Substitutions in a nanobody against a saposin B-type domain

The target, a saposin B-type domain-containing protein from Percomorphaceae, presents a largely helical site where aromatic and aliphatic side chains lie beside charged ones. A binder must cover the nonpolar surface while accommodating those charges.

Target sequence: MVKSNLCSFCLFLMKTLEDLLPKQRTEAAVIHLLEDICHILPPLYQRQCQDVVGKFSKTIIDAILSYATPRSICELLHLCKAMSGDCCSSATSTLQVL

Starting nanobody (VHH): QVQLVESGGGLVQAGGSLRLSCAASGSISSIDTLGWYRQAPGKQREVVATSFFDGVIAYADSVKGRFTISRDNDKNTVDLQMNNLKPEDTADYYCRAFLLDPDDLGLDYWGQGTQVTVSS

Here is the predicted structure of the unmutated complex.
């Protein structure tokens, strides 16, 4: 099973941002880190990161302030595929993702 | 479970060099991203260098041309060669491993750190 590079970079960015934020998240702290977070990526990906962050800044900030997981944020941004899980379906009880 | 052990820190004169090493222990078949971070007293932790699984490397602007990250997947190590050290490089240096597993969960591991002091 192969993940896209965009999903992997998004998870890395959001987890890094989560690790750098103070325990109590404020809008100001989130905005400050979000403005500079793209610099942790290779130069080839920095412009795309800045475009996504700029376009979806409110969505990202609100999600972070609501303690959304890195995966949930990256699904909201359409950089990772949403995992369709039905907790009531035995056919999906295997946790392998295709 | 991954444990990261940093080594190679110490006291060095400005203009000198140090080589930091980070060994990952435990059963790891792959590490997506390895990196070095640093934290000076009273400051936020910041990224220094990152080695991505595809061989792509990123450096903080303040260390470009002076620091070199290198990765050995066979030994599960990542090293940071630090040249032309300056007093402002004084910090605790942390190794980090970020792994993506088949469930798309990011697994993030940090070492305990190694101190670097650069005297003028």

All structures and binding changes here are computed by a model that evaluates predicted interfaces, and none is measured. Numbering is sequential along each chain, without an antibody scheme. Each mutant is built on and compared with the reference, the best design so far. Substitutions come in pairs, so neither partner's effect is isolated.

1. F52K and D103R. Binder F52 (CDR2) packs against target F9, F12, L41 and P42; D103 (CDR3) has no stable contact. With both in place, the binder is predicted to bind far worse. No reliable pose emerges, plausibly because lysine brings a charge into a nonpolar patch.

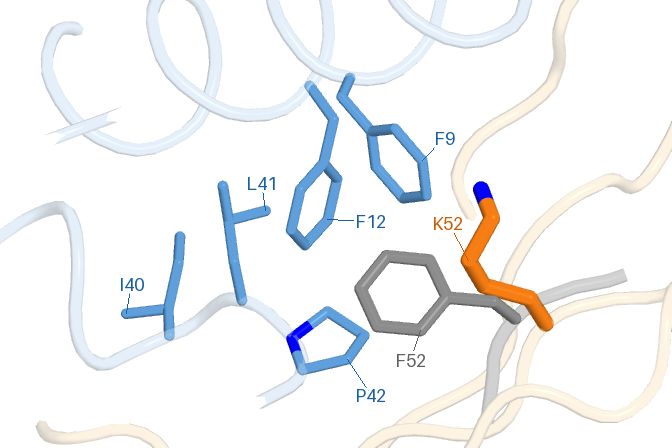
F52K on the reference pose near target F9, F12, L41 and P42, with the old side chain gray, the new one orange and target residues blue. In every panel, a dashed line is a polar contact in that particular model; the text counts only contacts that most of the models share.

2. L107F and D108T. In CDR3, binder L107 has no stable contact, while D108 lies against target K15 and close to the like-charged D19. The mutant is predicted to bind better and becomes the reference. T108 packs against and hydrogen-bonds to target D19, which binder W110 releases; F107 remains unengaged. Relief of charge repulsion probably contributes.

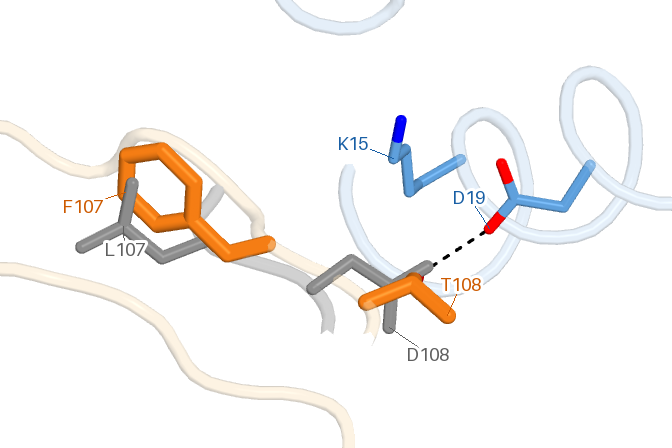
D108T and L107F, with target K15 and D19.

3. R96L and T108Y. Binder R96 (CDR3) packs against and hydrogen-bonds to target T16 and forms a salt bridge with D19, which binder T108 also engages. With these substitutions, predicted binding weakens sharply. The pose is unresolved. Leucine cannot make arginine's polar bonds, and tyrosine may be too bulky.

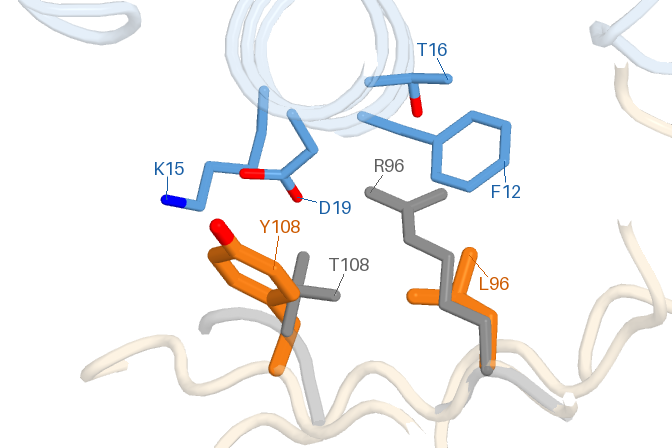
R96L and T108Y on the reference pose, with target K15, T16 and D19.

4. T33K and R96Q. Binder T33 (CDR1) rests against target F12, and R96 holds target T16 and D19. The pair greatly lowers predicted affinity. The model finds no dependable pose. Glutamine can hydrogen-bond but cannot form a salt bridge, and lysine may fit poorly beside the aromatic ring.

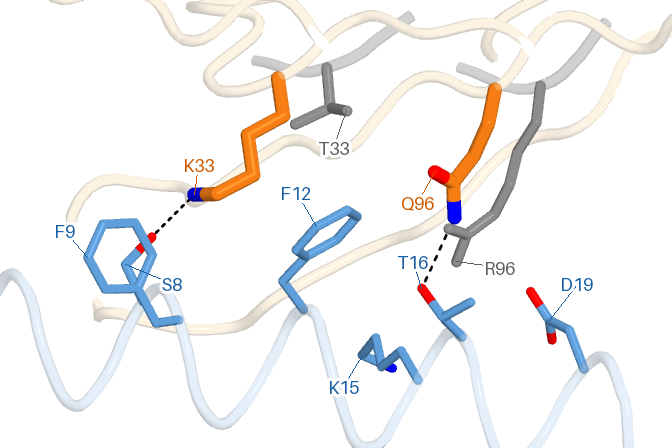
T33K and R96Q, with target F12, T16 and D19.

5. R96L and F98I. Binder R96 engages target T16 and D19, while F98 (CDR3) covers target F12 and K15. These changes strongly disfavor binding in the model. Placement is again uncertain; removing both the charge and the flat ring probably undermines neighboring anchors.

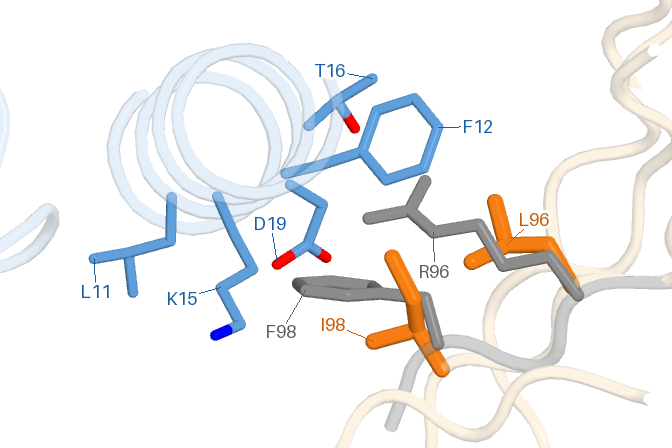
R96L and F98I on the reference pose, with target F12, K15, T16 and D19.

6. T50R and F98G. Binder T50 (CDR2) grazes target F12 and I40, and F98 lies against target F12 and K15. So altered, the binder is expected to bind far worse. No credible pose results. Glycine presumably leaves a gap, while arginine may crowd a nonpolar surface.

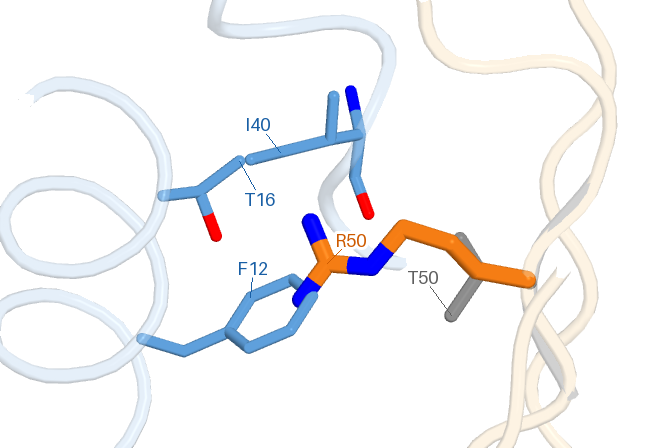
T50R on the reference pose, with target F12, T16 and I40.

7. F52P and L100V. Binder F52 covers target F9, F12, L41 and P42, and L100 (CDR3) contacts target S8 and L11. Against the reference, computed binding is far worse. The pose is uncertain. Both replacements are nonpolar but smaller, suggesting that reach matters; proline may also distort CDR2.

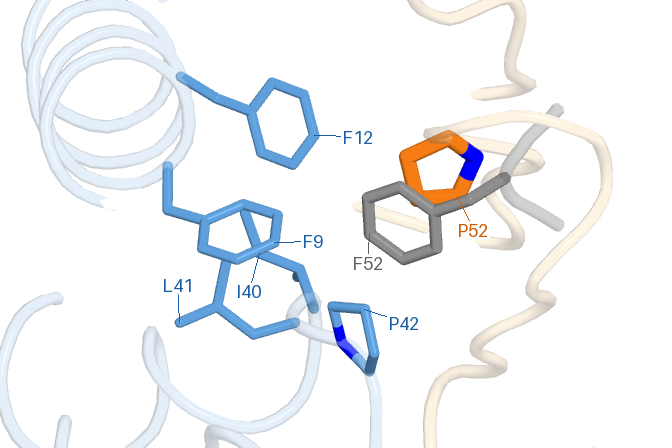
F52P, with target F9, F12, L41 and P42.

8. D103S and G106P. In CDR3, binder D103 brushes target R71 and M83, and G106 brushes target K15. With these substitutions, predicted binding improves, and the mutant becomes the reference. S103 stays marginal, but P106 packs against target L11 and K15. Binder F98, L105 and T108 gain packing with target L11, R71 and K15, respectively. Binder D104 loses its salt bridge to target R71, and T108 its packing against target D19. Proline plausibly adds nonpolar surface and stiffens the loop.

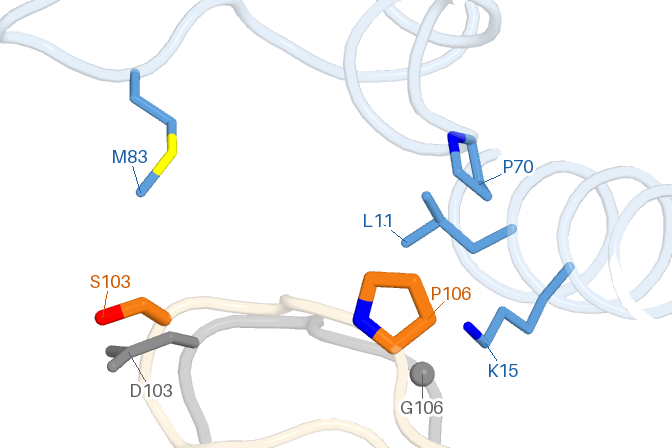
G106P and D103S, with target L11, K15, P70 and M83.

9. F52A and D104M. Binder F52 fills the patch around target F9, F12, L41 and P42; D104 (CDR3) has a backbone hydrogen bond to target R71. The pair greatly reduces predicted affinity. No trustworthy pose emerges. Alanine, like lysine and proline, probably cannot replace the ring's broad packing.

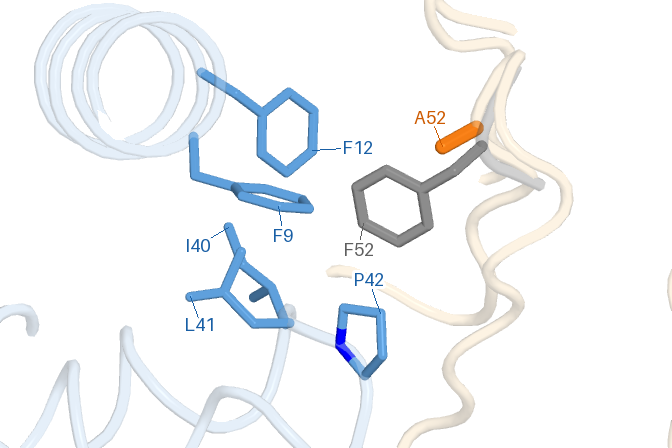
F52A on the reference pose, with target F9, F12, L41 and P42.

10. R96K and D101E. Binder R96 bonds to target T16 and D19; D101 (CDR3) has no stable contact. These changes strongly disfavor modelled binding. K96 keeps the hydrogen bond to target T16 but loses the packing and the D19 salt bridge, while E101 stays unengaged. At target R71, binder D104 trades its backbone bond for a salt bridge, and L105 loses its packing. Positive charge alone seems insufficient: arginine's longer, forked side chain may be needed to span both partners.

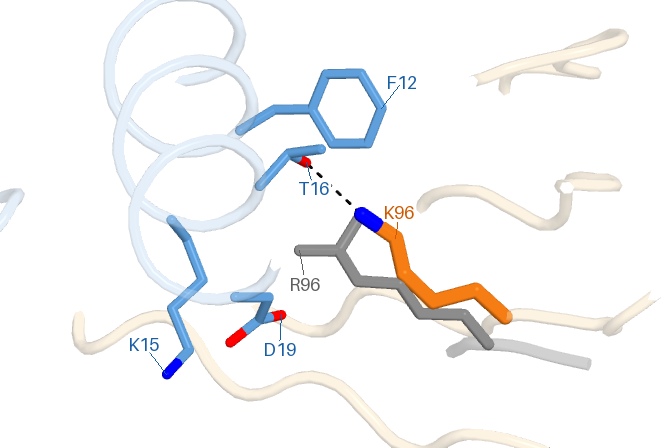
R96K, with target K15, T16 and D19.

11. Y59N and F98E. Binder Y59 (CDR2) skims target H39, and F98 packs against target L11, F12 and K15. With both in place, the binder is predicted to bind far worse. The pose is unresolved. Glutamate might pair with the lysine, but it probably suits the nonpolar neighbors poorly.

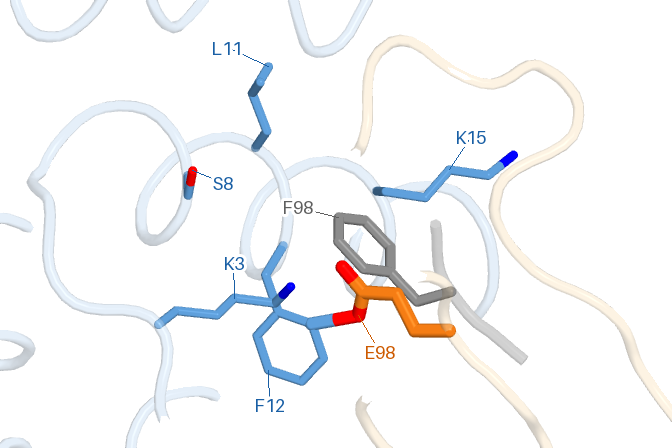
F98E, with target L11, F12 and K15.

12. F53G and L105N. Binder F53 (CDR2) contacts target V2, and L105 (CDR3) lies against target R71. Mutant and reference are predicted to bind about equally, so the reference stands. G53 has no stable contact, N105 only grazes target R71, and binder S103 gains a backbone hydrogen bond to that arginine. The lost packing appears peripheral, or is offset by the new bond.

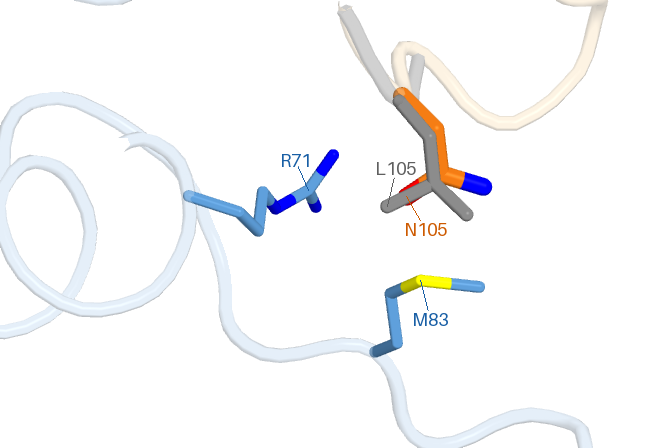
L105N, with target R71 and M83.

13. A58P and F98L. Binder A58 (CDR2) lightly touches target I40, L41 and P42; F98 covers target L11, F12 and K15. With these substitutions, predicted binding weakens. P58 packs against target I40 and L41, but L98 misses target L11. Binder T108 shifts its packing from target K15 to D19, which binder W110 leaves. Binder D104 regains its salt bridge to target R71, and binder P106 reaches target P70. Leucine seems an incomplete substitute for the ring.

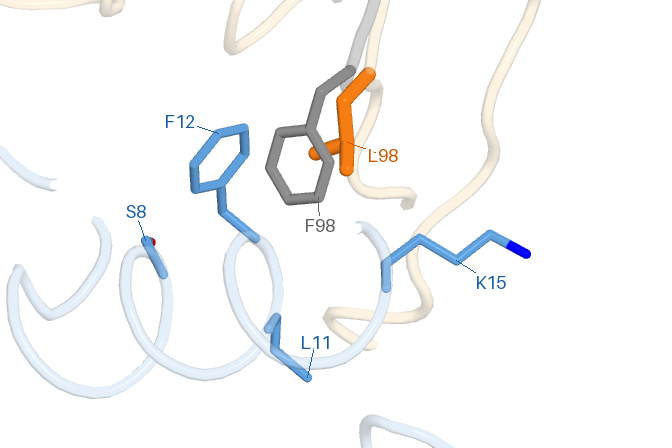
F98L, with target L11, F12 and K15.

14. S103H and T108N. Binder S103 brushes target R71 and M83; T108 packs against target K15 and hydrogen-bonds to D19. The pair greatly lowers predicted affinity. H103 stays marginal, and N108 keeps threonine's contacts while also packing against target D19. However, binder R96 loses its salt bridge, though it gains target F12, and binder Y37 and W110 lose target L20 and D19, respectively. Asparagine may displace the aspartate's other partners.

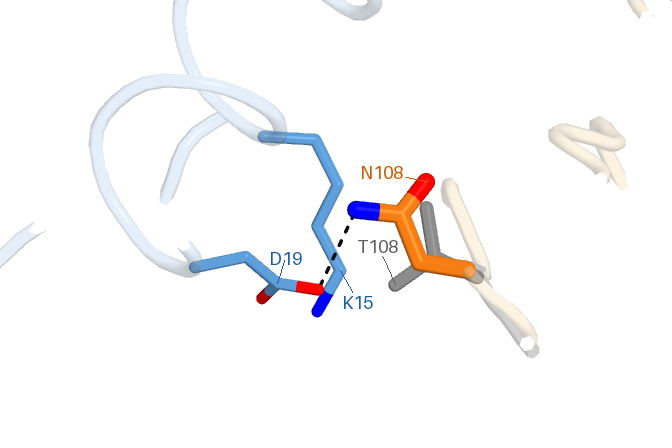
T108N, with target K15 and D19.

15. T33D and D104G. Binder T33 rests against target F12, and D104 has a backbone hydrogen bond to target R71. These changes favor binding in the model, and the mutant becomes the reference. D33 still packs against target F12, while G104 merely grazes target L11 and R71. The contacts do not explain the gain.

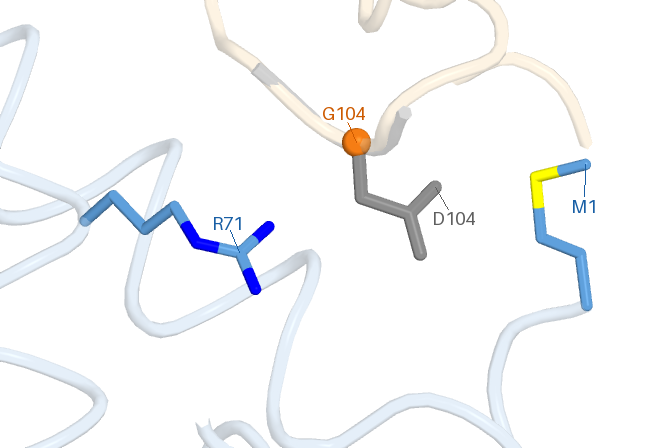
D104G, with target M1 and R71.

16. F53I and D54M. In CDR2, binder F53 contacts target M1, and D54 has no stable contact. So altered, the binder is expected to bind far worse. The pose shifts: M54 packs against target I40, I53 grazes it, and binder L100 loses target S8. Since an earlier mutant tolerates losing the F53 ring, the new nonpolar side chains may be drawing CDR2 out of position.

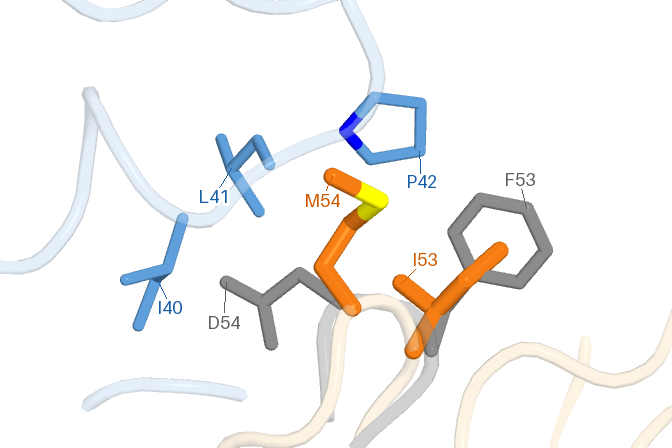
F53I and D54M, with the reference binder laid onto the new pose beside target I40, L41 and P42.

17. A58V and F98W. Binder A58 skims target H39, I40, L41 and P42; F98 covers target L11, F12 and K15. Against the reference, computed binding is far worse. V58 grazes only target P42, and W98 retains target L11 and K15 but loses F12. The larger ring probably cannot sit as phenylalanine does.

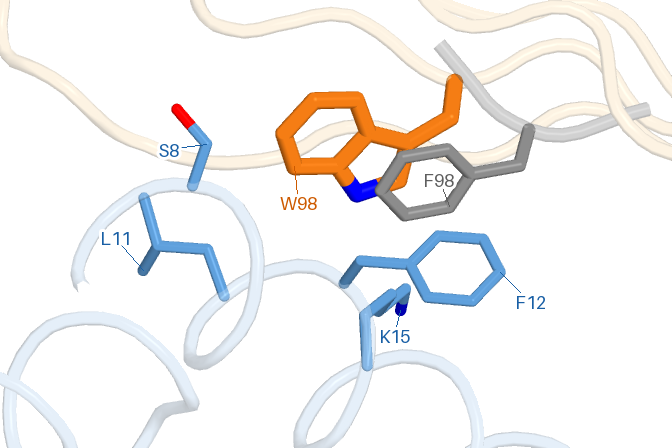
F98W, with target L11, F12 and K15.

The best design is mutant 15, carrying T33D, D103S, D104G, G106P, L107F and D108T. It is predicted to bind far better than the start, with a confidently modelled interface.

Final sequence: QVQLVESGGGLVQAGGSLRLSCAASGSISSIDDLGWYRQAPGKQREVVATSFFDGVIAYADSVKGRFTISRDNDKNTVDLQMNNLKPEDTADYYCRAFLLDPSGLPFTYWGQGTQVTVSS

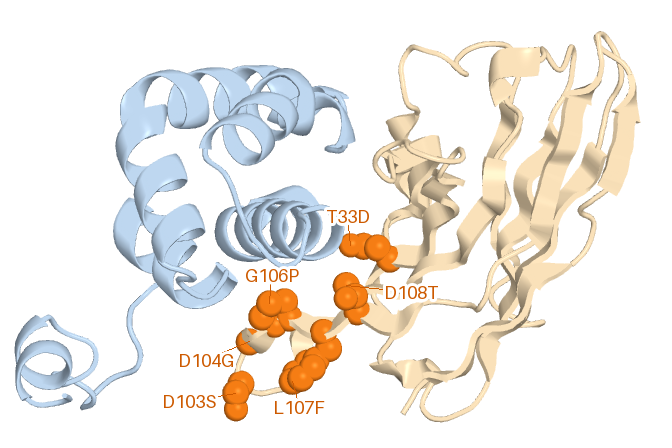
The final complex, with the target pale blue, the binder pale orange and side chains that differ from the start as orange spheres.

The predictions favor phenylalanine at binder position 52, over target F9, F12, L41 and P42, and at binder position 98, over target L11, F12 and K15. Between target T16 and D19 they favor binder R96. Every mutant altering one of these three fares worse, though always with a second substitution present. Nonpolar support comes from binder L100 beside target S8 and L11, and from framework Y37, R45 and V47 along target L20 and I40.

The improved designs also suggest a small, neutral hydrogen-bonding residue such as threonine at binder position 108, and proline at 106 against target L11 and K15. Binder positions 53, 104 and 105 appear more permissive. The predictions argue against an acid beside target D19, larger neighbors that disturb its salt bridge, charges replacing the two anchoring rings, and added nonpolar bulk at binder position 54.